Client: The target is a gamma-glutamylcyclotransferase from a Gammaproteobacteria bacterium: MSKLLYFAYGSNMSMPRLTSRVPSARAITSAKLVGHNFTFHKISITGSGKCHIACTNNPDDIVWGIVFEILAIEKILLDEKEDLGRGYNVKQVSVSGKNGEIISAFTYYGLVLESSLKPFIWYKEHVLRGAEEHDLPPDYIKVIQAFKSIPDPDKKIHEHELSIYRQQIKRLA

The starting design is a 66-residue minibinder: MNLYEQFIASQPNQEEGREVLELIRLSYDKGHSEEEIISLLMKIFGKTIEEATFREAYRVFKEMNQ

Where do they meet?

Consultant: The binder's second and third helices and the loop between them cover the target's Met1, a stretch from Thr19 to Ser24, and a helix bearing Ile73, Glu74, Leu77 and Glu80. All the structures and effects here come from prediction and may not reflect real binding.

Client: Take the starting design as the baseline. Would it bind better or worse with arginine in place of Ile44?

Consultant: Much worse, the prediction says. Ile44, on the third helix, rests against the target's Leu77, and with arginine the binder has no reliable placement. A charged group probably suits that hydrophobic spot poorly.

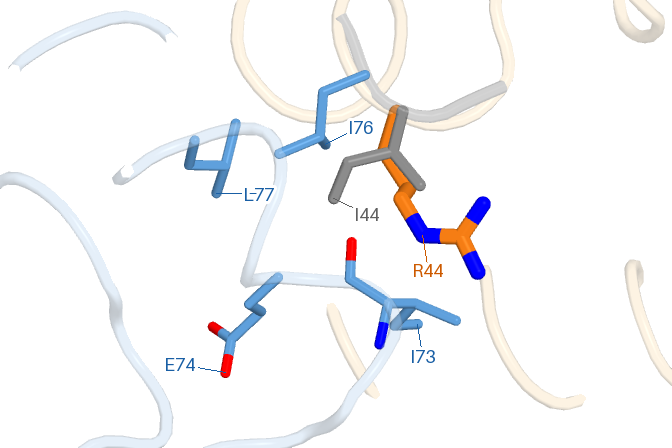
Arginine in place of Ile44, overlaid on the baseline pose near the target's Ile73 and Leu77, with the old side chain gray, the new one orange and target residues blue. Here and below, any dashes link polar atoms that lie close in one sampled model; some don't hold up in repeat predictions, and the text doesn't count them.

Client: Is tyrosine in place of Leu40, with alanine in place of Ile44, bad news for binding?

Consultant: Yes, very bad news in the model. Both original residues touch the target's Leu77, and Leu40 also meets Pro23. This candidate finds no clear position. Tyrosine may crowd the patch or alanine leave a gap, but their effects can't be separated.

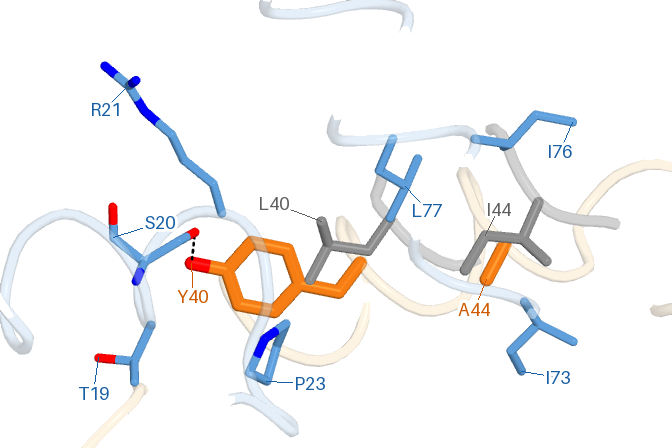
Tyrosine in place of Leu40 and alanine in place of Ile44, near the target's Pro23, Ile73 and Leu77.

Client: Imagine the baseline with only asparagine in place of Lys43. How would affinity compare?

Consultant: It is predicted to be lower. Lys43 lies along the target's Leu77 and forms a salt bridge with Glu80. The candidate's pose is uncertain, but short, neutral asparagine presumably offers neither the reach nor the charge.

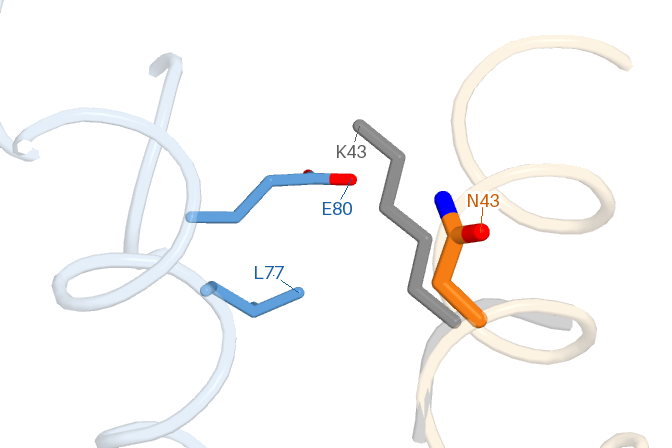
Asparagine in place of Lys43, overlaid on the baseline pose beside the target's Leu77 and Glu80.

Client: Which way does binding move with arginine in place of Lys30?

Consultant: Sharply upward in the prediction. Lys30, on the second helix, touches the target's Thr19 and Pro23. Arginine keeps both contacts and adds hydrogen bonds to the backbone of Pro23 and Ala25. Its guanidinium group can donate to several carbonyls at once, which likely explains the gain. This becomes the baseline.

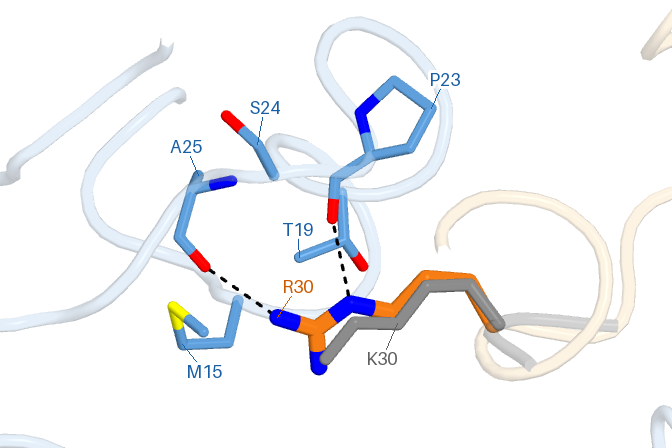
Arginine in place of Lys30, with the target's Thr19, Pro23 and Ala25.

Client: Would lysine in place of both Glu19 and Glu22 make the binder hold more firmly?

Consultant: No, far less firmly, by prediction. Both second-helix glutamates touch the target's Met1, and Glu19 also reaches Ile73. No convincing complex emerges. Neither had a salt bridge to the target, so the old contacts don't explain why reversing their charges costs so much.

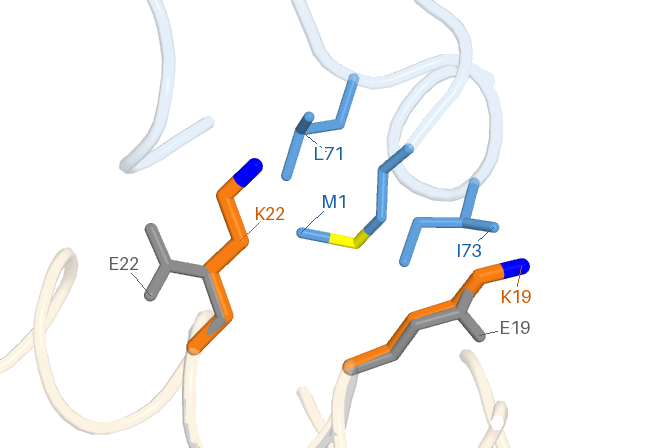
Lysine in place of Glu19 and Glu22, overlaid on the baseline pose near the target's Met1, Leu71 and Ile73.

Client: Better or worse with proline in place of Glu19 and methionine in place of Ser27?

Consultant: Much worse, apparently, with no dependable pose predicted. Proline could distort the helix facing the target's Met1 and Ile73. Methionine also adds bulk where Ser27 meets the target's Pro23, so either may be responsible.

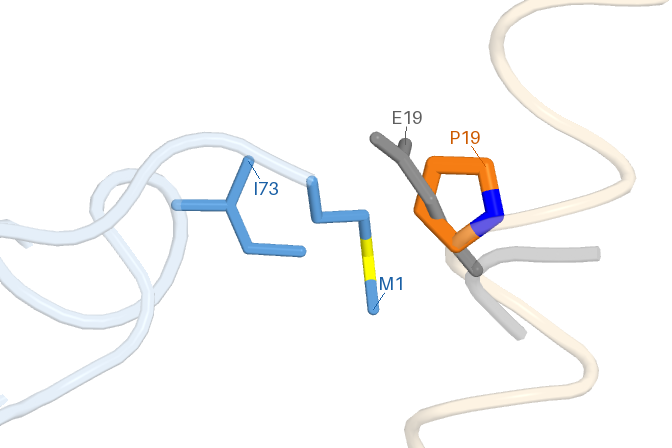
Proline in place of Glu19, near the target's Met1 and Ile73.

Client: Is leucine in place of Arg30, with tyrosine in place of Lys43, bad news?

Consultant: Yes, a large predicted loss, and the binder's position becomes unclear. Leucine's side chain cannot hydrogen bond to the target's backbone, and tyrosine cannot form a salt bridge with Glu80. Both changes plausibly matter.

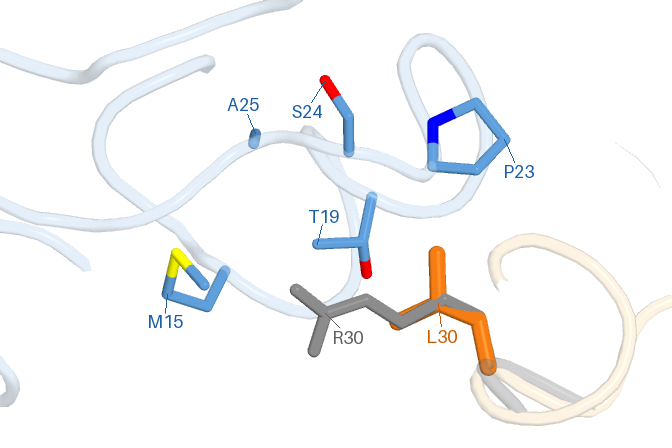
Leucine in place of Arg30, overlaid on the baseline pose by the target's Thr19, Pro23 and Ala25.

Client: Suppose the baseline has glutamine in place of Glu19 and phenylalanine in place of His32. How does affinity compare?

Consultant: The modelled affinity is higher. Glutamine keeps the contacts with the target's Met1 and Ile73. In the loop, phenylalanine gives up histidine's hydrogen bond to the target's Thr19 backbone but stays against Ser20 and Pro23. The binder's Phe45 also gains contact with Ile73. Better nonpolar packing may be the reason, though neither mutation can take sole credit. Both join the baseline.

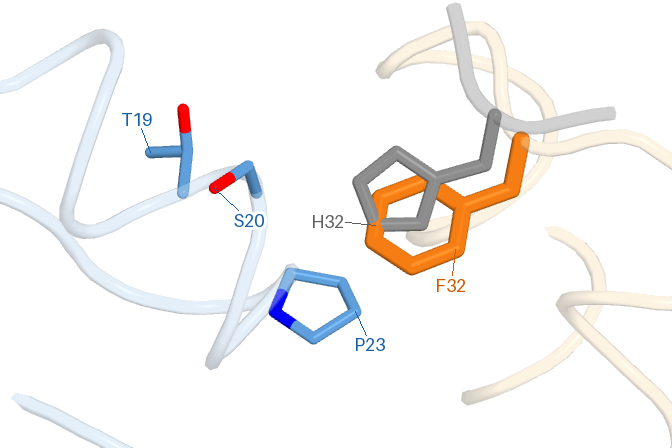
Phenylalanine in place of His32, with the target's Thr19, Ser20 and Pro23.

Client: Where does binding go with lysine in place of Leu40?

Consultant: Steeply downward, as computed. Lysine still touches the target's Pro23 and Leu77, and even adds a hydrogen bond to the Ser20 backbone. That probably fails to repay the cost of putting a charge between nonpolar residues.

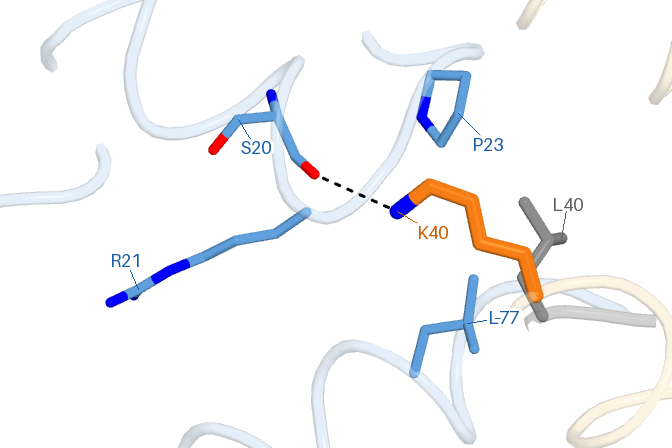
Lysine in place of Leu40, among the target's Ser20, Pro23 and Leu77.

Client: Would phenylalanine in place of Leu26 and tyrosine in place of Phe45 give a firmer hold?

Consultant: No, a much weaker one is expected, with no trustworthy pose. Leu26 sits against the target's Ser24, and Phe45 against Ile73. Both replacements are larger, and one adds a hydroxyl beside a hydrophobic residue, so crowding or misplaced polarity could be the cause.

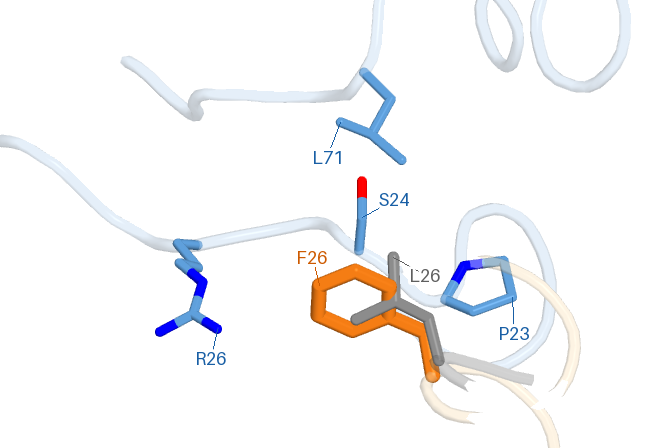
Phenylalanine in place of Leu26, near the target's Pro23, Ser24 and Leu71.

Client: Does it bind better or worse with tryptophan in place of both Glu22 and Ile44?

Consultant: Far worse in the model, which cannot place it with confidence. Glu22 touches the target's Met1, while Ile44 now touches both Ile73 and Leu77. Tryptophan may be too big for that patch, though the mutation at 22 could contribute.

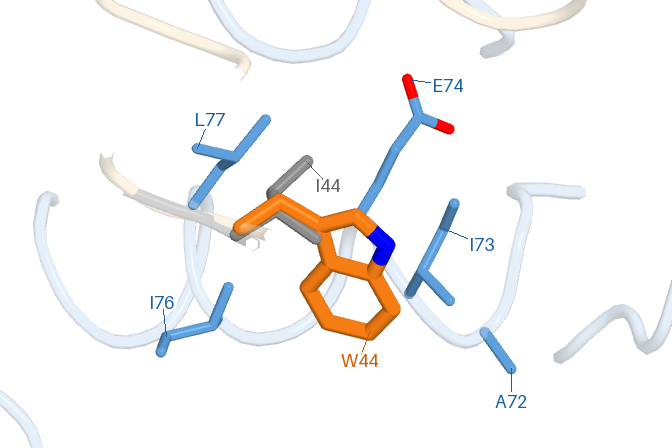
Tryptophan in place of Ile44, overlaid on the baseline pose by the target's Ile73, Ile76 and Leu77.

Client: Is it bad news to have arginine in place of Leu23 and isoleucine in place of Leu26?

Consultant: Yes, predicted binding falls heavily. Leu23 lies against the target's Glu74, so arginine might seem a natural partner, but no settled pose supports that. Isoleucine also changes the shape facing the target's Ser24, leaving the cause open.

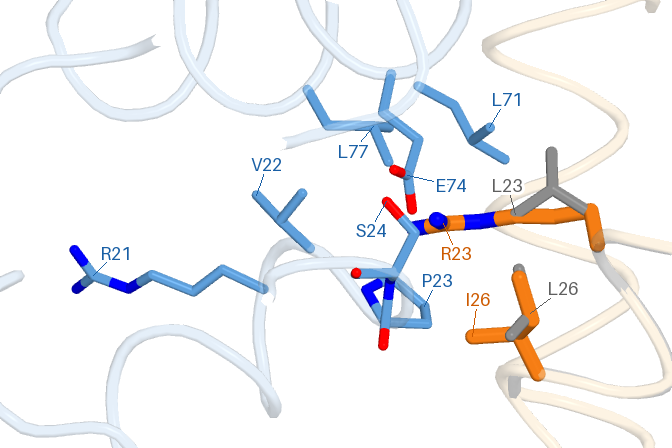
Arginine in place of Leu23 and isoleucine in place of Leu26, overlaid on the baseline pose near the target's Ser24 and Glu74.

Client: Picture isoleucine in place of Leu23 and histidine in place of Arg30. How would affinity compare?

Consultant: It is expected to be much lower, and the arrangement is doubtful. Histidine is probably too short to reproduce arginine's bonds to the target's Pro23 and Ala25. Isoleucine's effect beside Glu74 isn't isolated.

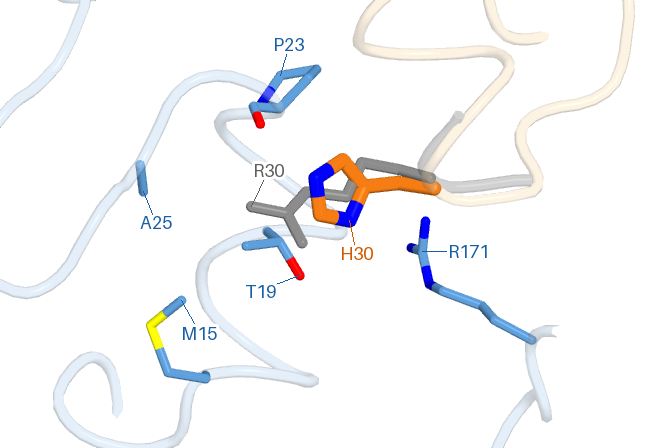
Histidine in place of Arg30, near the target's Thr19, Pro23 and Ala25.

Client: Which direction does binding take with leucine in place of Gln19 and lysine in place of Leu40?

Consultant: Far downward in the prediction, with no clear docking. Lysine at 40 is already costly alone, so this says little about leucine facing the target's Met1 and Ile73.

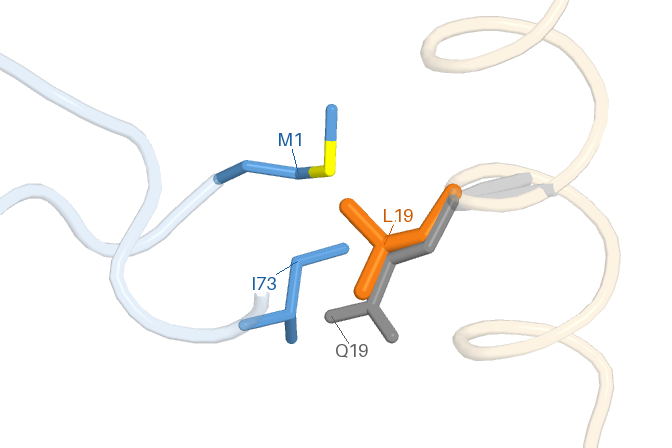
Leucine in place of Gln19, overlaid on the baseline pose beside the target's Met1 and Ile73.

Client: With methionine in place of Leu23 and valine in place of Phe32, would it grip more firmly?

Consultant: No, the modelled grip is far weaker and the pose unresolved. Valine may be too small to cover the target's Ser20 and Pro23 as the ring does, though methionine beside Glu74 could share the blame.

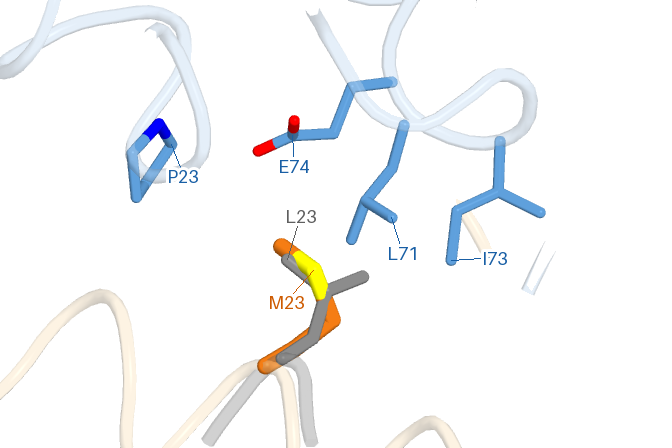
Methionine in place of Leu23, near the target's Pro23, Ile73 and Glu74.

Client: Better or worse with glutamine in place of Leu40?

Consultant: Much worse, by prediction. Glutamine keeps contact with the target's Leu77 but loses Pro23, and the binder's Phe45 comes away from Ile73. Together with the lysine result, this suggests that even an uncharged polar group is unwelcome here.

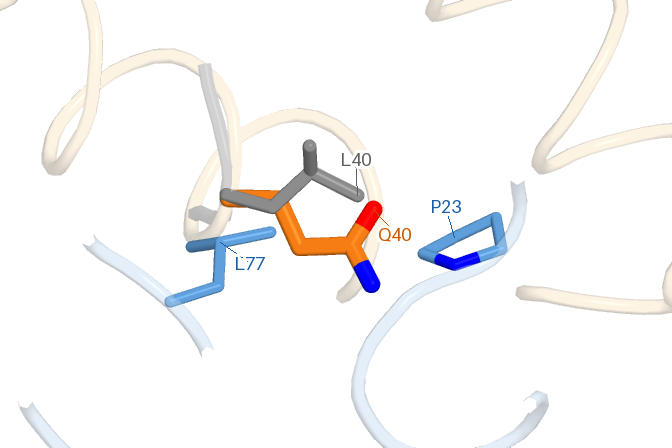
Glutamine in place of Leu40, with the target's Pro23 and Leu77.

Client: Is isoleucine in place of Arg30, with alanine in place of Phe45, bad news?

Consultant: Yes, the computed loss is large and no credible pose appears. The candidate removes both the group that bonds to the target's backbone and the ring that meets Ile73. Either could account for it.

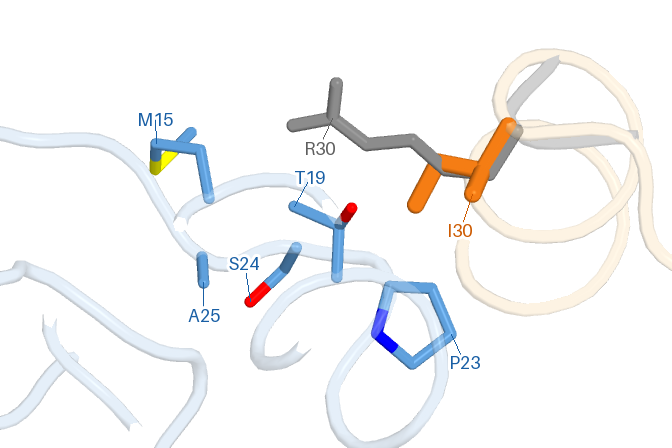
Isoleucine in place of Arg30, overlaid on the baseline pose near the target's Thr19, Pro23 and Ala25.

Client: Imagine valine in place of Leu23 as the only difference. How would affinity compare?

Consultant: It is predicted to be roughly unchanged. Leucine rests on the target's Glu74, whereas valine only grazes Ile73 and Glu74. That contact seems to contribute little, which hints that the partner mutations mattered in the earlier pairs involving this position. The baseline keeps leucine.

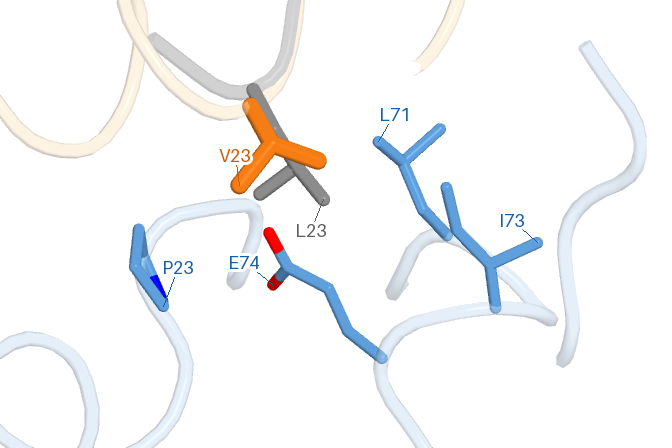
Valine in place of Leu23, near the target's Ile73 and Glu74.

Client: Which way does binding move with tyrosine in place of Ser27 and glutamate in place of Ala52?

Consultant: Upward, the model predicts. Tyrosine keeps serine's contact with the target's Pro23 and adds a hydrogen bond to Glu74. Nearby, the binder's Leu23 trades Glu74 for Met1, Gln19 leaves Ile73, and Arg30 leaves the target's Thr19. Position 52, on the fourth helix, has no lasting target contact before or after. Tyrosine is therefore the likelier cause, although it isn't tested alone. Both mutations are kept.

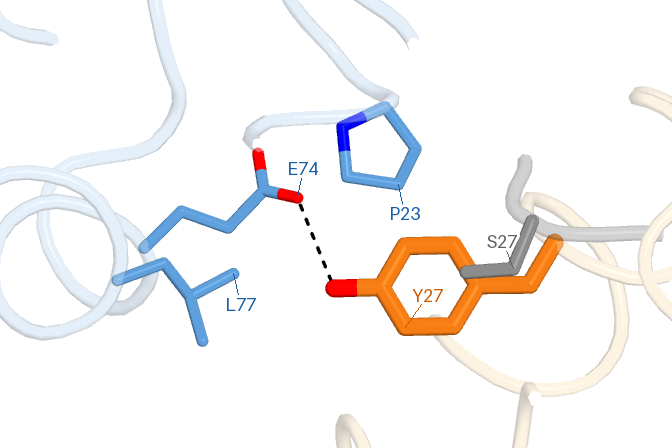
Tyrosine in place of Ser27, with the target's Pro23, Glu74 and Leu77.

Client: Which design is best overall?

Consultant: That candidate, which carries Gln19, Tyr27, Arg30, Phe32 and Glu52: MNLYEQFIASQPNQEEGRQVLELIRLYYDRGFSEEEIISLLMKIFGKTIEEETFREAYRVFKEMNQ

It is predicted to bind far better than the starting design, with a confidently modelled interface. In that complex, the binder's Phe32 touches the target's Arg171, Glu36 forms a salt bridge with it, and Arg30 reaches Ala173.

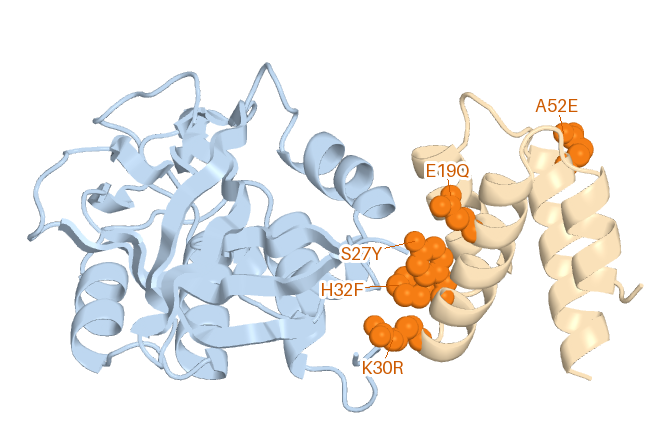
The whole final complex, with the target pale blue, the binder pale orange and the side chains that differ from the start as orange spheres.

Client: So what does this target want from a binder?

Consultant: The predictions favor medium-sized hydrophobic side chains, Leu40 and Ile44, over the target's Leu77 and Ile73. They favor arginine at 30, donating hydrogen bonds to the backbone around the target's Pro23. Aromatic rings at 27 and 32 also seem to suit Pro23, with Tyr27 bonding to Glu74, though each arrives alongside another mutation.

Lysine is favored over asparagine at 43, along the target's Leu77 and Glu80, although the final model shows no salt bridge there and puts it near the like-charged Lys81. Position 23 tolerates valine.

The predictions argue most clearly against polar or charged groups at 40 and arginine at 44. On weaker evidence from paired mutations, they also discourage replacing Arg30, putting bulky rings at 26, 40 or 44, and placing lysines at 19 and 22 together.